A tryptophan on a loop of bacterial steroid Δ-isomerase lay within the target site, among prolines, other nonpolar residues and several acidic side chains. An 81-residue minibinder was varied against this surface. All structures and all statements about binding here came from computation, and none from experiment.

Target sequence: MTERSVSLGDTPASPPTHAQMRATLQAYVDRINAGDRDGVLTLFAPDAIIEDPLGSPPKSGEEIAAWFSDTVAFKTRIQPVAPIRGSHANAAALVFDVTFQPPEGPRLLIRSLDVCTFDAQGRITSLKAYWGPDDLEPAID

Starting binder sequence: MSREEELRRREDEFARRVRERAERGESVRINVSTFPTDNDDPDAEYVDVPAEELKKYIRPDGPDLDLIWLQAILAAKERRR

Predicted structure:
């Protein structure tokens, strides 16, 4: 009995690779630092949410676009302070200091950890930022 | 009502309160330790943000609650130093 058959790849949508998740978070850093709002927005899935800080009302849709318009207007700078962390699932984390200039008052610093989940195309489906009151300071520079 | 719907409703109520009190020259008490929209938690730390500070962050489409909250947190930290 001959049984040589070609096995067709039955691939439901693959989870994102570690390389895709790292590339997305690196692009997030680079595009924020470049003031590229539209480029940042392309990194997010259409139904993504942002919870920044964790515990605040989540933002979605046009609220995310407005969030990143403010990000650019405030001259935001992200400095990673550790390598991007992967996982054995569809999540990765970015650990960073961020500085920004509100319309009033001093330039500010937040020490933050963003935990993100991703879809099969490597787009962000959720971003949850971890920082508390002790992580907020006036920026030095 | 979902968690998300409740949080948005509380945010809308908070925004209205901020606008009304700022217009009357009154301060707003802001929770700086748990949730900025929660003003009934007896264990939280609070800061009164004066109307002149609130007005700096009121846009035509409403107050910028995030920036108001950041200002309140900074005021609490300065008070402790």
């Amino acid at each position: 009995m001959t049984e040589r058959s070609v096995s067709l790849g039955d691939t439901p949508a693959s989870p994102p690779t570690h390389a895709q998740m790292r590339a997305t978070l690196q692009a997030y850093v680079d595009r924020i630092n470049a003031g590229d709002r539209d480029g940042v927005l392309t990194l997010f899935a259409p139904d993504a949410i942002i919870e920044d800080p964790l515990g605040s009302p989540p933002k979605s849709g046009e609220e995310i676009a407005a969030w990143f318009s403010d990000t650019v207007a405030f001259k935001t700078r992200i400095q990673p302070v550790a390598p991007i962390r992967g996982s054995h699932a569809n999540a990765a984390a970015l650990v960073f200091d961020v500085t920004f200039q509100p319309p009033e008052g001093p330039r500010l610093l937040i020490r933050s950890l963003d935990v993100c989940t991703f879809d099969a195309q490597g787009r962000i489906t959720s971003l949850k930022a971890y920082w508390g009151p002790d992580d907020l300071e006036p920026a030095i520079d | 009502m979902s968690r998300e719907e409740e949080l948005r409703r509380r945010e809308d109520e908070f925004a209205r309160r901020v606008r009304e009190r700022a217009e009357r020259g009154e301060s707003v008490r802001i929770n700086v330790s748990t949730f900025p929209t929660d003003n009934d938690d007896p264990d939280a730390e609070y800061v009164d943000v004066p109307a002149e500070e609130l007005k700096k962050y009121i846009r035509p489409d409403g107050p910028d609650l995030d920036l108001i909250w950041l200002q309140a947190i900074l005021a609490a930290k300065e008070r402790r130093r």

In the starting model, binder helix 1 lay against target P57 and P58, helix 2 met target E104, and helix 3 crossed the tryptophan, W131, and its neighbours. Each mutant was made from, and compared with, the running best.

## Mutant 1: R17E and Q71M

Neither R17 in helix 1 nor Q71 in helix 3 had a stable target contact. Predicted binding after R17E and Q71M was tentatively improved, and both were carried forward. E17 made no lasting contact, whereas M71 rested on target P102. Binder F35 gained target P53 and binder W69 gained W131, while binder D66 lost its salt bridge to K59. The new nonpolar packing may explain the gain, but neither mutation was tested alone.

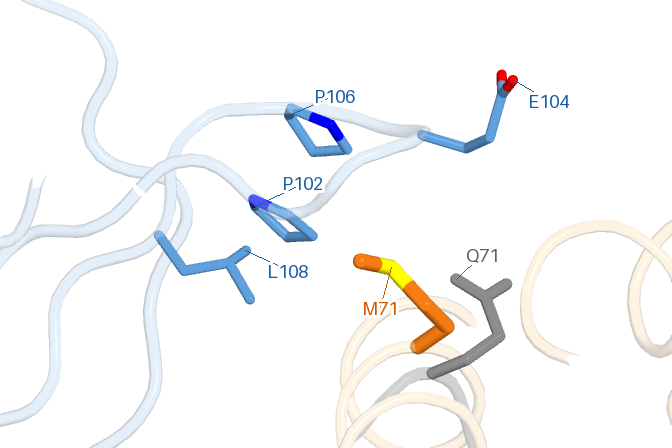
Q71M beside target P102, E104, P106 and L108, with the old side chain gray, the new one orange and target residues blue. Dashes in these pictures mark polar contacts in a single prediction; only those that persist from model to model count as bonds in the text.

## Mutant 2: I73V

I73 in helix 3 sat against target P133 and L136. I73V yielded a binder predicted to be looser. Valine kept both partners, but binder F35 and W69 lost target P53, suggesting that the missing methyl group had helped seat the helix.

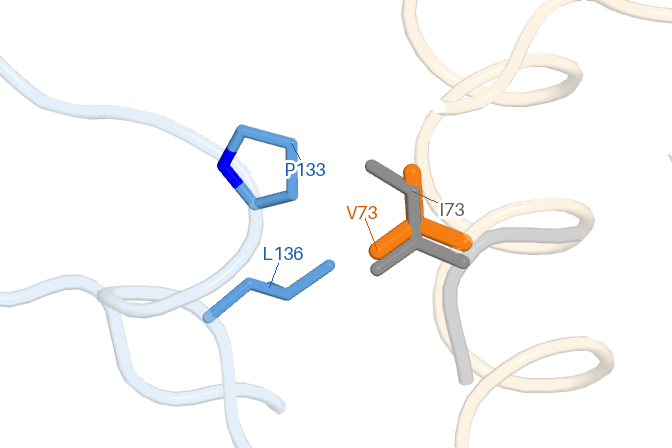
I73V beside target P133 and L136.

## Mutant 3: E11V

E11 in helix 1 leaned on target P57. With E11V, the modelled association seemed to deteriorate. Valine still touched P57, but binder F35 shifted from target P53 and G55 to P57, and binder K77 lost its hydrogen bond to the P133 backbone. A β-branched residue in the helix may have disturbed the wider fit.

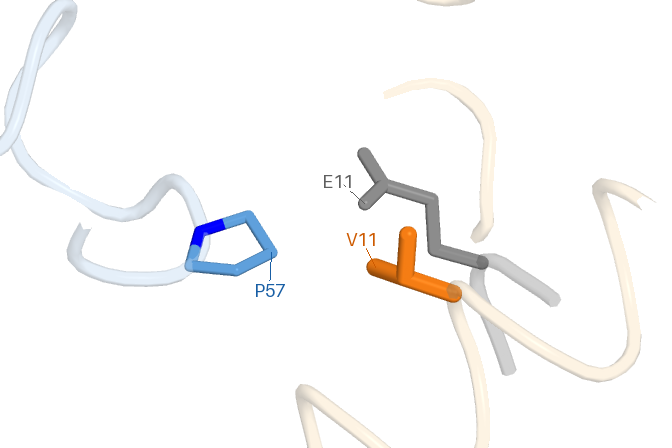
E11V beside target P57.

## Mutant 4: S33L

Binder loop residue S33 only grazed target P133. Scoring S33L suggested poorer predicted binding. Leucine made no firmer contact, and the salt bridge from binder D66 to target K59 returned, so the contacts did not explain the decline.

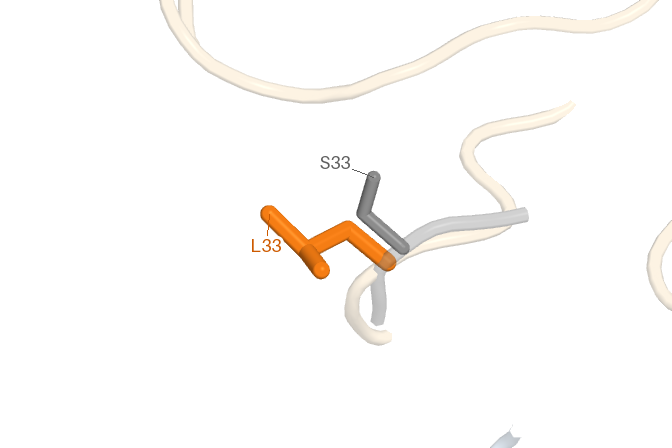
S33L, with no target residue near enough to be drawn.

## Mutant 5: R59H and L67V

Binder loop residue R59 formed a salt bridge with target D70, and L67 in helix 3 touched target F74, P102 and P103. With R59H and L67V, engagement was predicted to be impaired. H59 lost the bridge, V67 retained only P102, and binder M71 moved from target P102 to L108. Either the lost charge pair or the reduced packing could have been responsible.

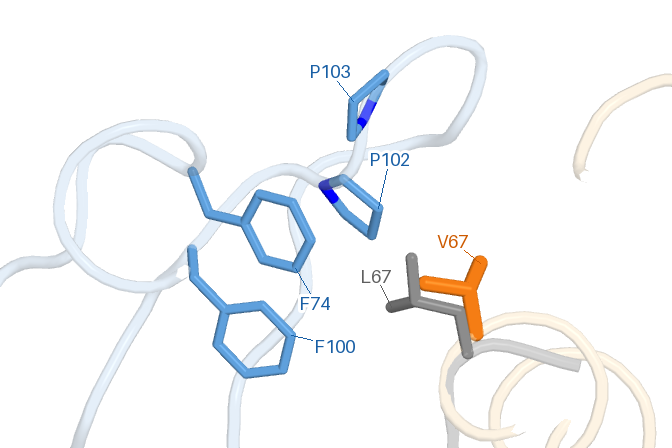
L67V beside target F74, F100, P102 and P103.

## Mutant 6: S33L and W69S

Binder S33 lay at the fringe of target P133, while W69 in helix 3 covered target P53 and W131. S33L and W69S were evaluated together, and the prediction was strongly unfavorable. The binder could not be placed reliably, so no new contacts were assigned. Because S33L alone had cost less, removal of the broad indole ring probably caused the additional loss.

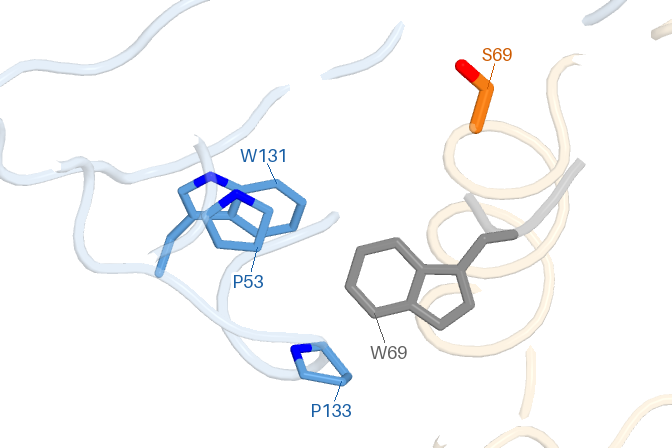
W69S, overlaid on the earlier design's pose, beside target P53, W131 and P133.

## Mutant 7: L74E

L74 in helix 3 contacted target L108, L136, E137 and P138. Predicted binding after L74E was sharply reduced. Glutamate kept only P138. Its charge was probably ill suited to a largely nonpolar patch bordered by the acidic E137.

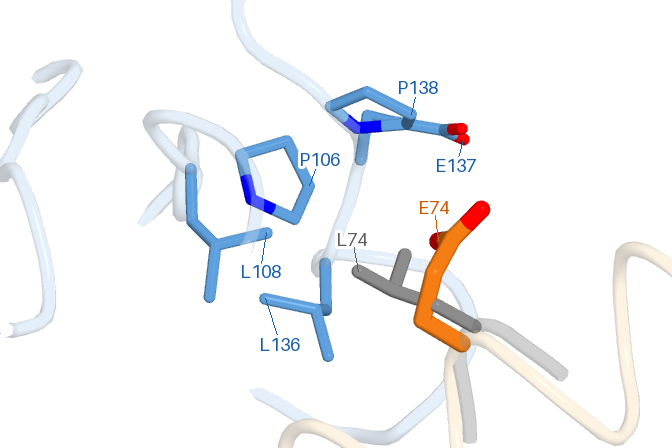
L74E beside target P106, L108, L136, E137 and P138.

## Mutant 8: D66F

D66 in helix 3 made only glancing contact with target K59 and W67. D66F yielded a binder predicted to be tighter, which became the running best. Phenylalanine packed against target W67 and W131, although binder L74 lost target L108. A nonpolar ring likely suited the two tryptophans better than a carboxylate without a firm partner.

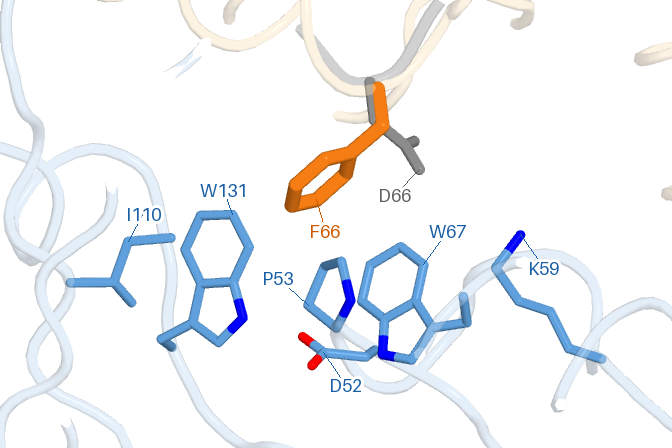
D66F beside target D52, P53, K59, W67, I110 and W131.

## Mutant 9: L67F and L74V

In helix 3, L67 met target F74, P102 and P103, and L74 met target L136, E137 and P138. With L67F and L74V, the modelled association seemed to deteriorate. F67 added target F100, but V74 scarcely reached the surface. The loss at position 74 may have outweighed any gain at 67, although the two effects were not separated.

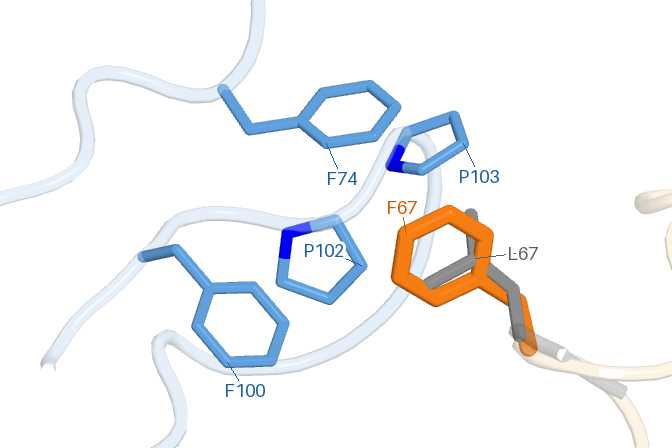
L67F beside target F74, F100, P102 and P103.

## Mutant 10: T37V

Binder loop residue T37 had no persistent target contact. Scoring T37V suggested better predicted binding, and the mutation was kept. Valine settled on target P57, and binder F35 moved from target G55 to P57. Replacing a hydroxyl with a methyl group plausibly extended the nonpolar cluster around that proline.

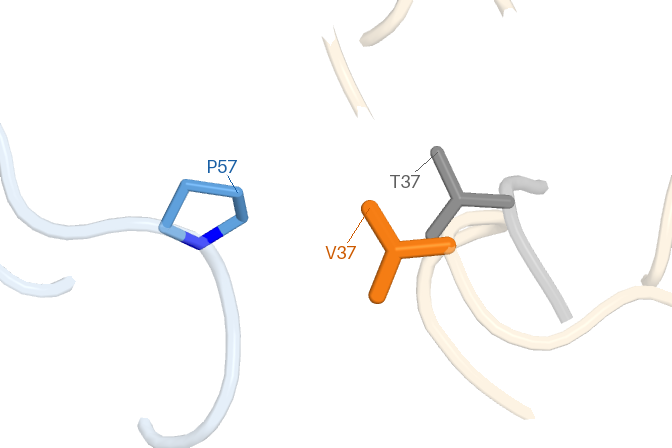
T37V beside target P57.

## Mutant 11: L7Y

L7 in helix 1 also rested on target P57. With L7Y, engagement was expected to be impaired. Tyrosine held P57, but binder V37 lost it, suggesting that the larger ring crowded the cluster.

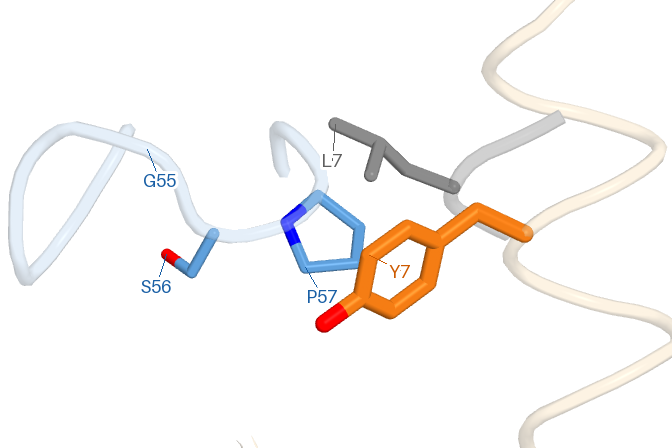
L7Y beside target G55, S56 and P57.

## Mutant 12: K56R

K56 in helix 2 lay along target E104. K56R was evaluated, and the prediction was neutral, so lysine stayed. Arginine made the same contact, presumably because either long, basic side chain could serve there.

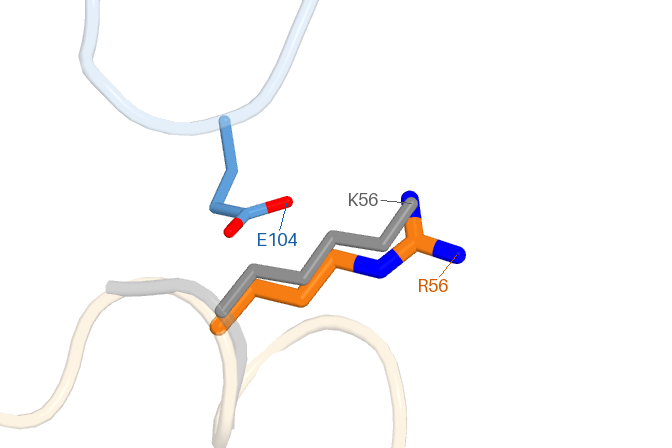
K56R beside target E104.

## Mutant 13: L67A

Binder L67 spanned target F74, P102 and P103. Predicted binding after L67A was greatly reduced. Alanine held none of these partners, and binder M71 also lost P102. A methyl group was probably too short to fill the space between helix 3 and the target.

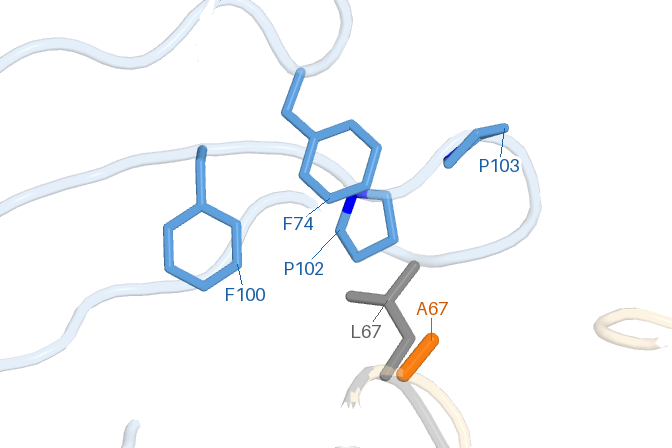
L67A beside target F74, F100, P102 and P103.

## Mutant 14: L7V

Binder L7 belonged to the cluster around target P57. L7V yielded a binder predicted to be much looser. Valine still touched P57, so the contacts did not account for so large a loss. Its shorter reach or lower helix propensity may have contributed.

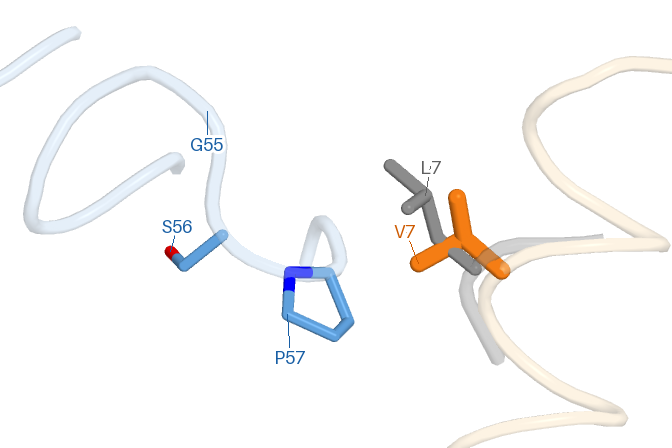
L7V beside target G55, S56 and P57.

## Mutant 15: F66L

Binder F66 lay against target W67 and W131. With F66L, the modelled association seemed to hold, and the running best kept phenylalanine. Leucine reached both tryptophans, implying that nonpolar bulk mattered more here than aromaticity.

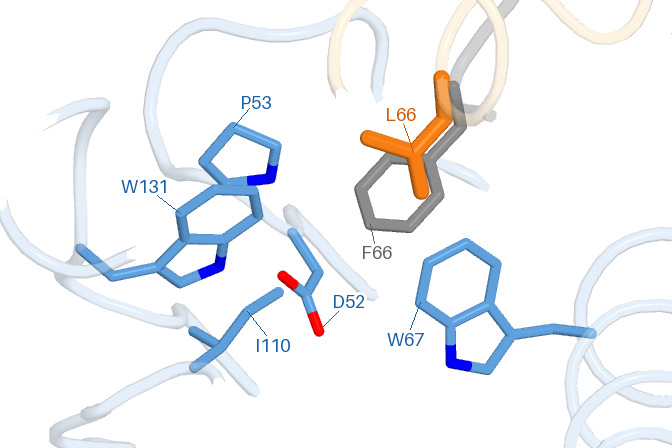
F66L beside target D52, P53, W67, I110 and W131.

## Mutant 16: L70Y

L70 in helix 3 nestled among target F100, L108, W131 and L136. Scoring L70Y suggested poorer predicted binding. Tyrosine retained all four, but binder F66 lost W131 while gaining target S56, and binder V37 lost P57. The larger, more polar side chain may have displaced the binder.

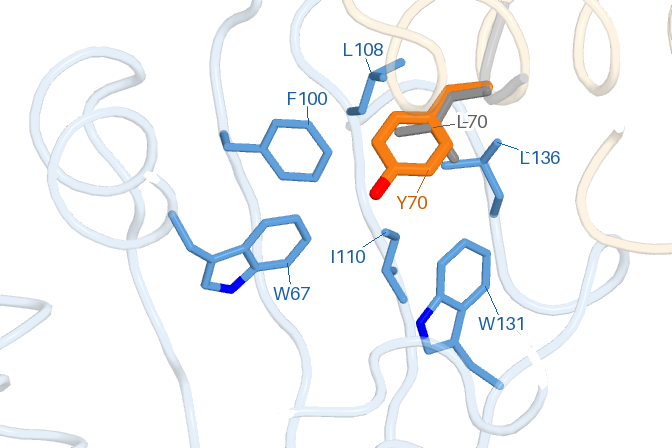
L70Y beside target W67, F100, L108, I110, W131 and L136.

## Final design and target preferences

The best design overall was mutant 10, carrying R17E, T37V, D66F and Q71M. It was predicted to bind far better than the starting binder, and its interface was modelled with confidence.

Final binder sequence: MSREEELRRREDEFAREVRERAERGESVRINVSTFPVDNDDPDAEYVDVPAEELKKYIRPDGPDLFLIWLMAILAAKERRR

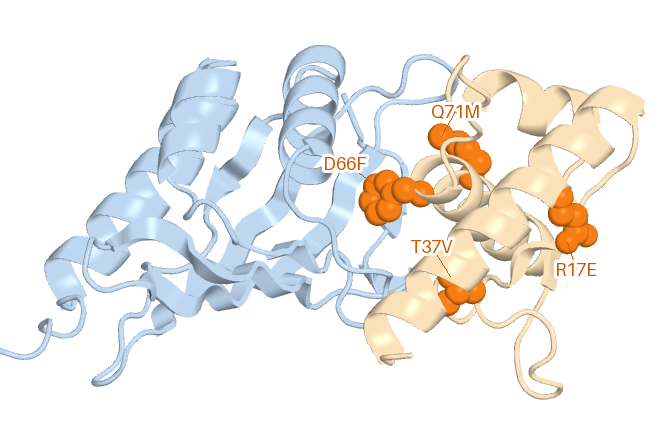
The final complex, with the target pale blue, the binder pale orange and side chains that differ from the start as orange spheres.

The predictions favored a nonpolar face on binder helix 3. It comprised phenylalanine or leucine at 66 against target W67 and W131, leucine at 67 against F74, P102 and P103, and tryptophan at 69 over P53 and W131. Binder L70, I73 and L74 surrounded target L136, and M71 reached P102, although its benefit was never isolated. At a second patch, target P57, the models favored binder L7, E11 and V37, with F35 alongside.

Polar contacts accompanied this packing. Binder R59 and K77 paired with target D70 and E137, and binder R8, Y57 and K77 hydrogen-bonded to the target backbone, though none of these residues was varied alone. Binder position 56 accepted lysine or arginine.

The predictions argued against smaller side chains at binder positions 7, 67, 73 and probably 69, tyrosine at 7 or 70, valine at 11, leucine at 33, and an acidic residue at 66 or 74.